Reading a nanobody interface around an exposed tryptophan

The most distinctive feature of this site is a tryptophan on a surface loop of the target. Its broad, flat ring sits where a binder can reach it, with charged residues on one side and a greasy patch on the other. The target is a MoaD/ThiS family protein from Actinomycetota, a relative of the small sulfur carrier proteins. The binder is a nanobody. Every structure and every outcome here is computed, not measured, and real binding may differ.

Target sequence: MPVVILRAPLKDLAGGNRELRLGGADVRAVIRSLESSWPKTIGWILDDQGRVRQHVNVFLNGERVREDAKVGADDTIHVLASITGGA
Starting nanobody sequence: EVQLVESGGGLVQPGGSLRLSCVGSGRNFNDYVVGWYRQAPGQEPEFLARIVGTSRTYYADSVKGRFTISRDLAKSTVYLQMDYLKPEDTAVYYCNADKPWTDDEAWGQGTQVTVSS

Here is the predicted structure of the unmutated complex.
Amino acid sequence: MPVVILRAPLKDLAGGNRELRLGGADVRAVIRSLESSWPKTIGWILDDQGRVRQHVNVFLNGERVREDAKVGADDTIHVLASITGGA
Amino acid sequence: EVQLVESGGGLVQPGGSLRLSCVGSGRNFNDYVVGWYRQAPGQEPEFLARIVGTSRTYYADSVKGRFTISRDLAKSTVYLQMDYLKPEDTAVYYCNADKPWTDDEAWGQGTQVTVSS
């Protein structure tokens, strides 16, 4: 299973776990696995259309990707906020 | 800040239905992700359902198929429709709202649901 790396505040919503092994064939599916295990994370990464939210970045093995990027069993996913300012 | 008020609880017979309402006040309530939880005496709080926007919903397995979360943006209200109620559903029901990537979180005061003959 791919590993998902979280920081605060997402880490805190996910039981304090910095690293999680979560199933899924693409980024969206891995994030939905996270949401199933920790429902307080629902809405923080994906919007109501299942797309990565504005100002949230997902990195797959260091490369910024979208929610439909394919994910392999040895892949590493980072989820980070892009704190670029409001509106 | 956002304030939440639940209503619609009460006494209902097994097999009955209730619709809970969570009315949000404050600017930008429609930007919040809203969920429902319940707690029976002597038990841990239980997640029930959560809605993002008006269309993306998630349900705990224990209530899937019986409970429906929905949202009316014009009324700043989130609903929990509860069908086929059982005595095990007896609890205080709370709505919760949070704005992702902020410290903004609010809980309602709770509304009692009692399922008994």

Numbering runs sequentially along each chain as shown. The tryptophan is the target's W44. The binder's third loop, CDR3, covers it with D98, P100 and W101, while CDR2 spreads R50, V52, R56 and Y58 over the neighboring helix and loop. The starting design is the first incumbent, and each variant is compared with the incumbent of its moment.

1. The first variant carries V52I in CDR2 and W101Y in CDR3. V52 touches the target's I42, G43 and D48. W101 nestles among P9, L10, W44, V56 and A81 and hydrogen-bonds to the backbone of W44. After these mutations, does predicted binding to the target go down? Yes, a long way down, and the incumbent stays. The model finds no placement it trusts, so there are no new contacts to read. Tyrosine's smaller ring probably fills the greasy site less well than tryptophan, though V52I may share the blame.

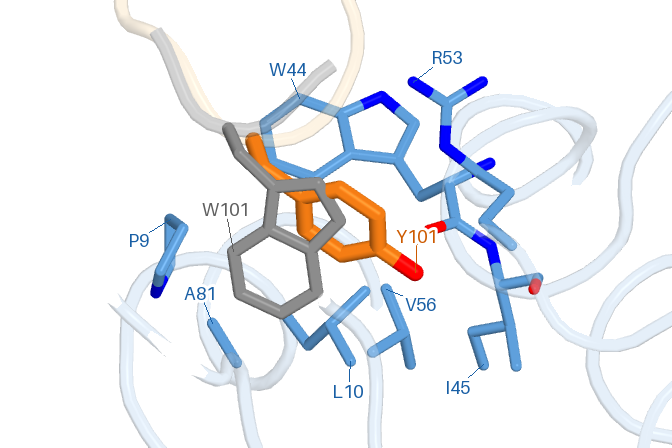
W101Y on the binder, laid onto the earlier design's pose, with the old side chain gray, the new one orange and target residues including P9, L10, W44, V56 and A81 blue. Each close-up shows one of several predicted models, with close polar atoms joined by dashes; a bond that most other predictions lack is treated as absent in the text.

2. How does predicted binding shift, if at all, with T54Y and P100W together? T54 in CDR2 has no lasting contact with the target, while P100 in CDR3 leans on the target's G43, W44 and R53. It shifts sharply downward, and the incumbent stays. The new side chains have no reliable position. Tryptophan is far bulkier than proline, so crowding beside W44 is one possible reason, but T54Y is not ruled out.

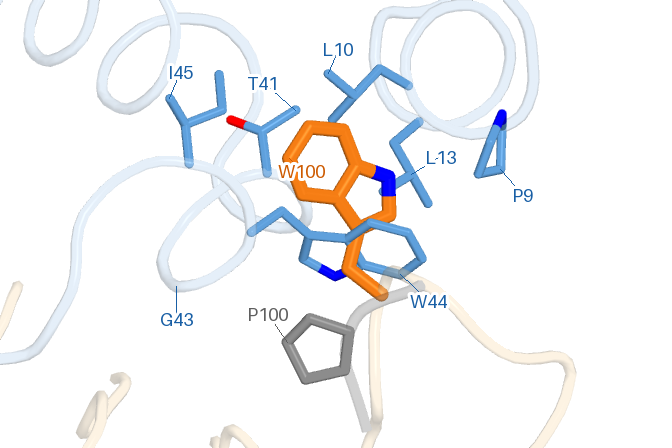
P100W on the binder, laid onto the earlier design's pose, near the target's G43, W44 and I45.

3. Next come G53Y and R56N, both in CDR2. G53 only grazes the target's D48. R56 does much more: it forms a salt bridge with E35, hydrogen-bonds to the backbone of D47 and lies against L46 and D48, although its positive charge also sits near the target's R32. How should this variant rank against the incumbent in predicted binding? Below it, plainly, so neither mutation is kept. The modelled interface is too uncertain to give new contacts. Asparagine is shorter and uncharged, so it likely cannot replace what arginine was doing.

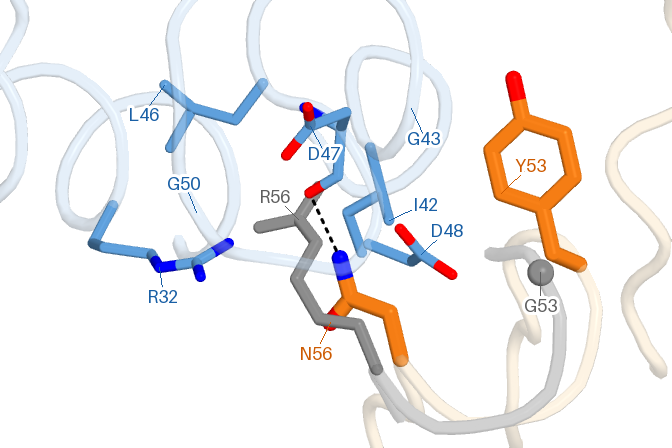
G53Y and R56N on the binder, with the target's R32, L46, D47 and D48.

4. Do V52F and Y58H help or harm predicted binding? Both residues are in CDR2: V52 touches the target's I42, G43 and D48, and Y58 rests on S36 and I42. They harm it, severely, and the incumbent holds its place. No dependable contacts emerge for either new side chain. Phenylalanine is much larger than valine and may be too big for this spot, but the two mutations cannot be separated here.

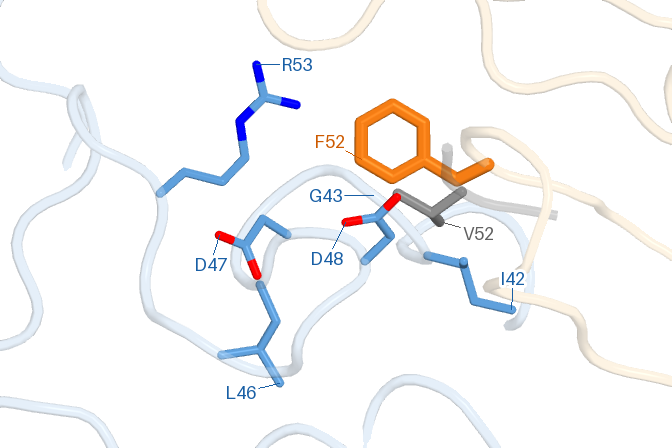
V52F on the binder, with the target's I42, G43, L46 and D48.

5. R50H and P100K come as a pair. R50, in CDR2, reaches the backbone of the target's P39, K40 and I42 with hydrogen bonds from its side chain. P100 covers G43, W44 and R53. Is this an upgrade in predicted binding? No, a steep downgrade, and the incumbent is unchanged. The variant's pose is left unresolved. Histidine is shorter than arginine and probably cannot span the same set of backbone partners, although P100K could also contribute.

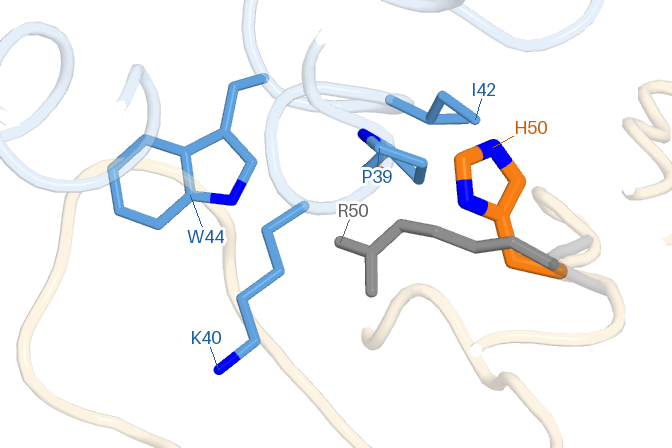
R50H on the binder, laid onto the earlier design's pose, with the target's P39, K40, I42 and W44.

6. In CDR3, D98 hydrogen-bonds to the target's W44, and its neighbor P100 lies over G43, W44 and R53. With D98Y and P100L in place, does predicted binding go down? Yes, by a large margin, and both mutations are dropped. There is no trustworthy new arrangement to describe. Tyrosine is much larger than aspartate, which may disturb the close approach to W44. P100L remains an equally open suspect.

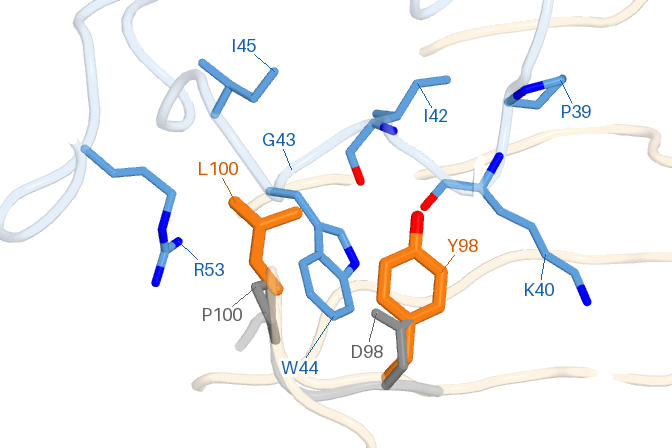
D98Y and P100L on the binder, laid onto the earlier design's pose, with the target's G43, W44 and R53.

7. What shift, if any, is predicted for R56S with P100L? R56 brings its salt bridge to the target's E35 and its hydrogen bond to the backbone of D47; P100 brings its contact with G43, W44 and R53. The shift is strongly downward, and the incumbent remains. The model cannot say where the new side chains settle. Serine is too short to take over arginine's contacts, which may explain part of the loss, but P100L changes at the same time.

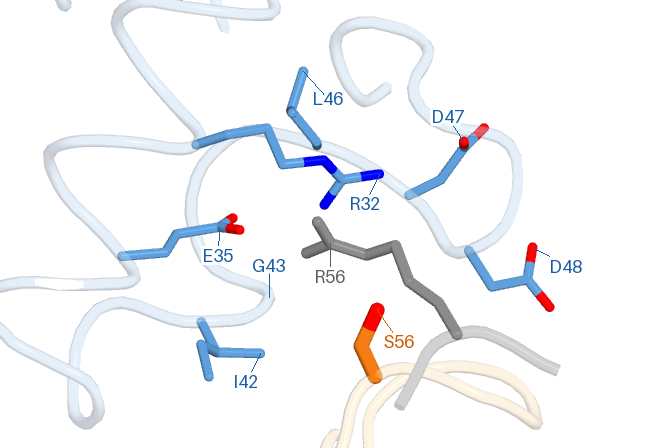
R56S on the binder, with the target's R32, E35, L46, D47 and D48.

8. W101G removes the side chain that lies among the target's P9, L10, W44, V56 and A81. D103A, also in CDR3, changes a residue with no lasting target contact. Where does this variant rank against the incumbent in predicted binding? Far below, so the incumbent stays. No firm contacts replace the old ones. Glycine has no side chain to fill the greasy site, which is a likely reason, though the pair does not prove it.

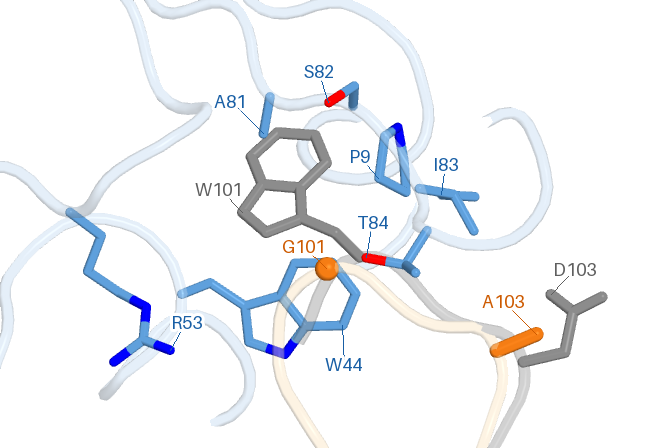
W101G and D103A on the binder, with the target's P9, W44, R53 and A81.

9. Do D98R and P100A help or harm predicted binding? D98 makes a hydrogen bond to the target's W44, and P100 touches G43, W44 and R53. They harm it badly, and neither is carried forward. The predicted complex is too unsettled to show new contacts. Arginine is longer than aspartate and reverses its charge, so it is a poor stand-in beside W44. Alanine, meanwhile, offers less surface than proline, and the two effects stay tangled.

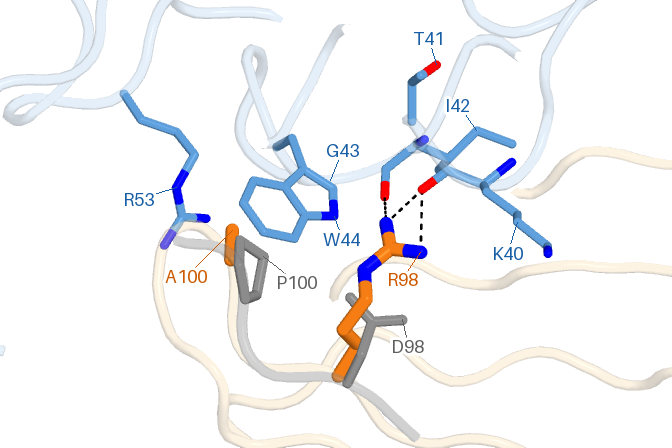
D98R and P100A on the binder, with the target's K40, G43, W44 and R53.

10. K99M and W101V are neighbors in CDR3. K99 makes only slight contact with the target's W44, whereas W101 fills the space between P9, L10, W44, V56 and A81. Is the variant an upgrade in predicted binding? No, a severe downgrade, and the incumbent stands. Neither new residue gains a clear position. Valine is greasy but small and has no ring, so it probably leaves much of tryptophan's site empty.

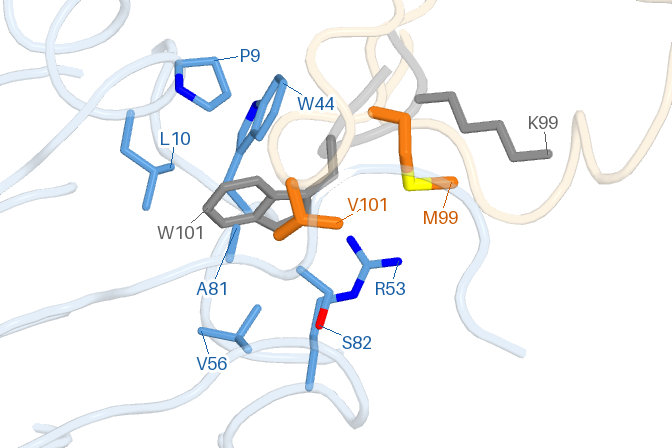
K99M and W101V on the binder, with the target's P9, L10, W44, V56 and A81.

11. D98E keeps the negative charge of the residue that hydrogen-bonds to the target's W44, but makes it longer. W101Y trades one aromatic ring for a smaller one against P9, L10, W44, V56 and A81. Is predicted binding lower afterwards? Yes, far lower, so the incumbent is kept. Once more the contacts cannot be read with confidence. Both changes look mild on paper, which suggests that size matters here as well as charge or aromaticity.

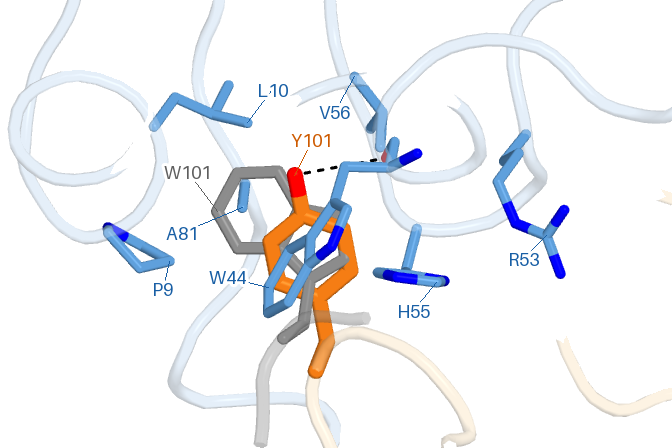
W101Y on the binder, with the target's P9, L10, W44, V56 and A81.

12. Back in CDR2, S55Y changes a residue that just grazes the target's D48, and Y58L changes one that rests on S36 and I42. How does predicted binding shift, if at all? It shifts upward, plainly, and this variant becomes the incumbent with both mutations. L58 now touches E35, S36, P39 and I42, while Y55 brushes Q49. R56 gains contact with I42, but R50 loses its hydrogen bond to that residue's backbone. Leucine's greasy side chain may suit P39 and I42, though S55Y could also be responsible.

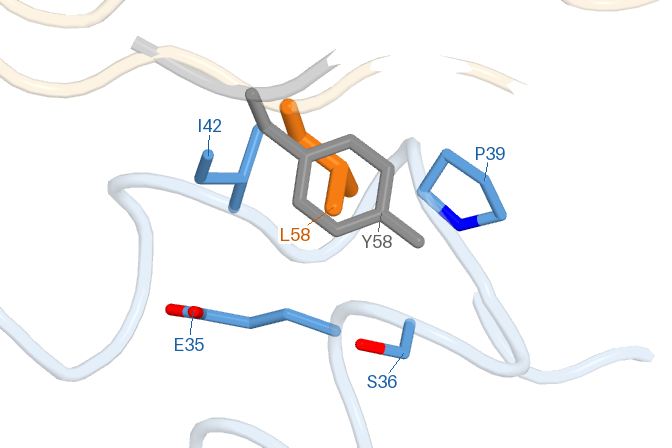
Y58L on the binder, with the target's E35, S36, P39 and I42.

13. Y55W and R56L now go into the new incumbent. Y55 has only its light touch on the target's Q49. R56 holds a salt bridge with E35, hydrogen-bonds to the backbone of L46 and D47, and lies against I42 and D48. How does this variant rank in predicted binding? Far below the incumbent, which keeps Y55 and R56. The new side chains have no convincing placement. Leucine cannot form arginine's salt bridge or hydrogen bonds, a likely cost, but Y55W is a second unknown.

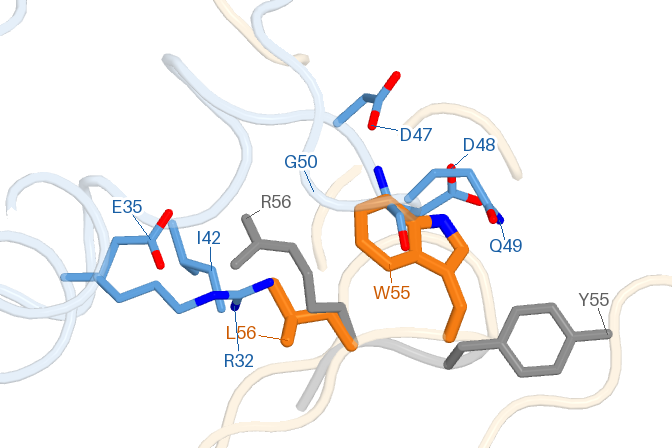
Y55W and R56L on the binder, laid onto the earlier design's pose, with the target's R32, E35, D47, D48 and Q49.

14. R56Y gives up the salt bridge to the target's E35 and the hydrogen bonds to the backbone of L46 and D47. L58Y replaces the leucine that touches E35, S36, P39 and I42, restoring the original tyrosine. Do they help or harm predicted binding? They help, by a large margin, and both join S55Y in the new incumbent. Y56 now lies against R32, I42 and D48, and Y58 hydrogen-bonds to S36. R50 again bonds to the backbone of K40 and I42, and T54's own backbone bonds to D48; P100 loses touch with G43. An uncharged aromatic beside R32 may suit the site better than a second positive charge, but the gain belongs to the pair.

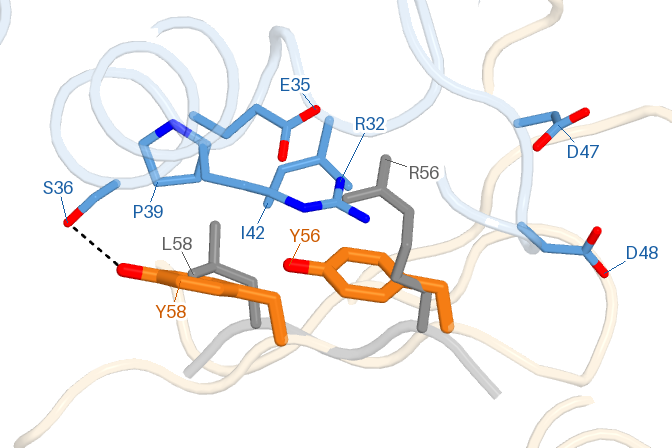
R56Y and L58Y on the binder, with the target's R32, S36, I42 and D48.

15. N96D and P100D each add a negative charge to CDR3. N96 lightly meets the target's K40, and P100 lies against W44 and R53. Is this an upgrade in predicted binding? No, a drastic downgrade, and the incumbent is untouched. The model offers no settled contacts. Opposite charges near K40 and R53 might have been expected to attract, so the contacts do not explain the result; evidently charge alone is not enough.

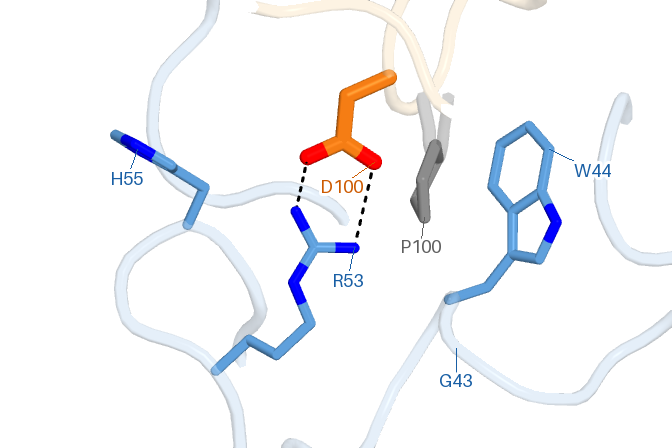
P100D on the binder, with the target's G43, W44 and R53.

16. Y56R restores the starting arginine where tyrosine touches the target's R32, I42 and D48. W101Y again alters the residue set among P9, L10, W44, V56 and A81. Does predicted binding go down? Yes, very far, and the incumbent keeps Y56 and W101. No reliable interface remains to inspect. The smaller ring at position 101 may again fill its site poorly, but the pairing leaves the separate cost of Y56R unknown.

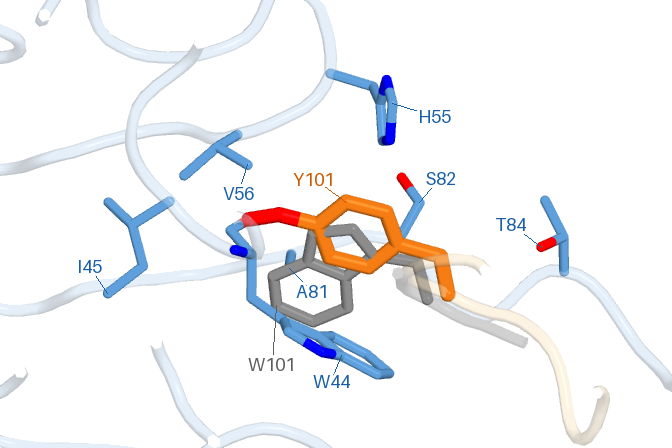
W101Y on the binder, with the target's W44, V56 and A81.

17. V52F and W101Y bring together two mutations already seen apart. V52 touches the target's I42, G43 and D48; W101 contacts P9, L10, W44, V56 and A81. What shift is predicted, if any? A large one downward, leaving the incumbent in place. The pose is again unresolved. A larger side chain at 52 and a smaller one at 101 may both fit badly, but this variant cannot weigh one against the other.

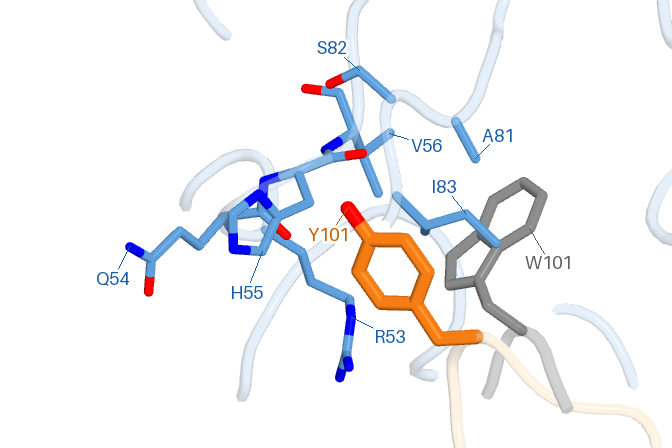
W101Y on the binder, laid onto the earlier design's pose, with the target's R53, V56 and A81.

The overall best is therefore the variant from paragraph 14, predicted to bind far better than the start. It differs from the start only by S55Y and R56Y, since position 58 went from tyrosine to leucine and back.

Final nanobody sequence: EVQLVESGGGLVQPGGSLRLSCVGSGRNFNDYVVGWYRQAPGQEPEFLARIVGTYYTYYADSVKGRFTISRDLAKSTVYLQMDYLKPEDTAVYYCNADKPWTDDEAWGQGTQVTVSS

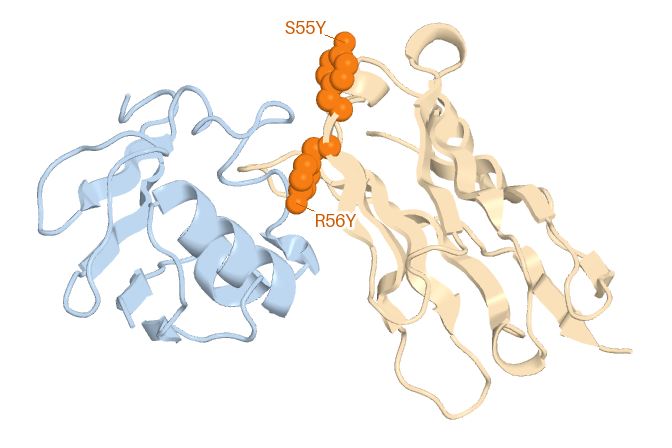
The whole final complex, with the target pale blue, the binder pale orange and the side chains that differ from the start shown as orange spheres.

What does this target want from a binder? The predictions favor a large aromatic at 101, where tryptophan fills the greasy site around W44; tyrosine, valine and glycine all appear in variants that fall far behind. Beside it, they favor a compact, negatively charged D98 and an unchanged P100. Every replacement tried at those two positions accompanies a large loss, though always with a partner mutation.

In CDR2, they favor R50 for its reach to the target's backbone and a small greasy V52 against I42, G43 and D48. At 56, tyrosine looks best beside R32; asparagine, serine and leucine all sit in losing variants. Position 58 accepts leucine in one improvement and tyrosine in a larger one, so a side chain that can rest on S36 and I42 seems useful. Y55 meets D48 in the final model, but its own share of the gain is unknown. F47 against P39 and E105 in a salt bridge with K40 also support the final interface, though neither was tested.

The things to avoid are shrinking W101, enlarging V52 or D98, and trusting added charge to rescue a poor fit. Because every variant carries two mutations, these remain leads for single-mutation tests.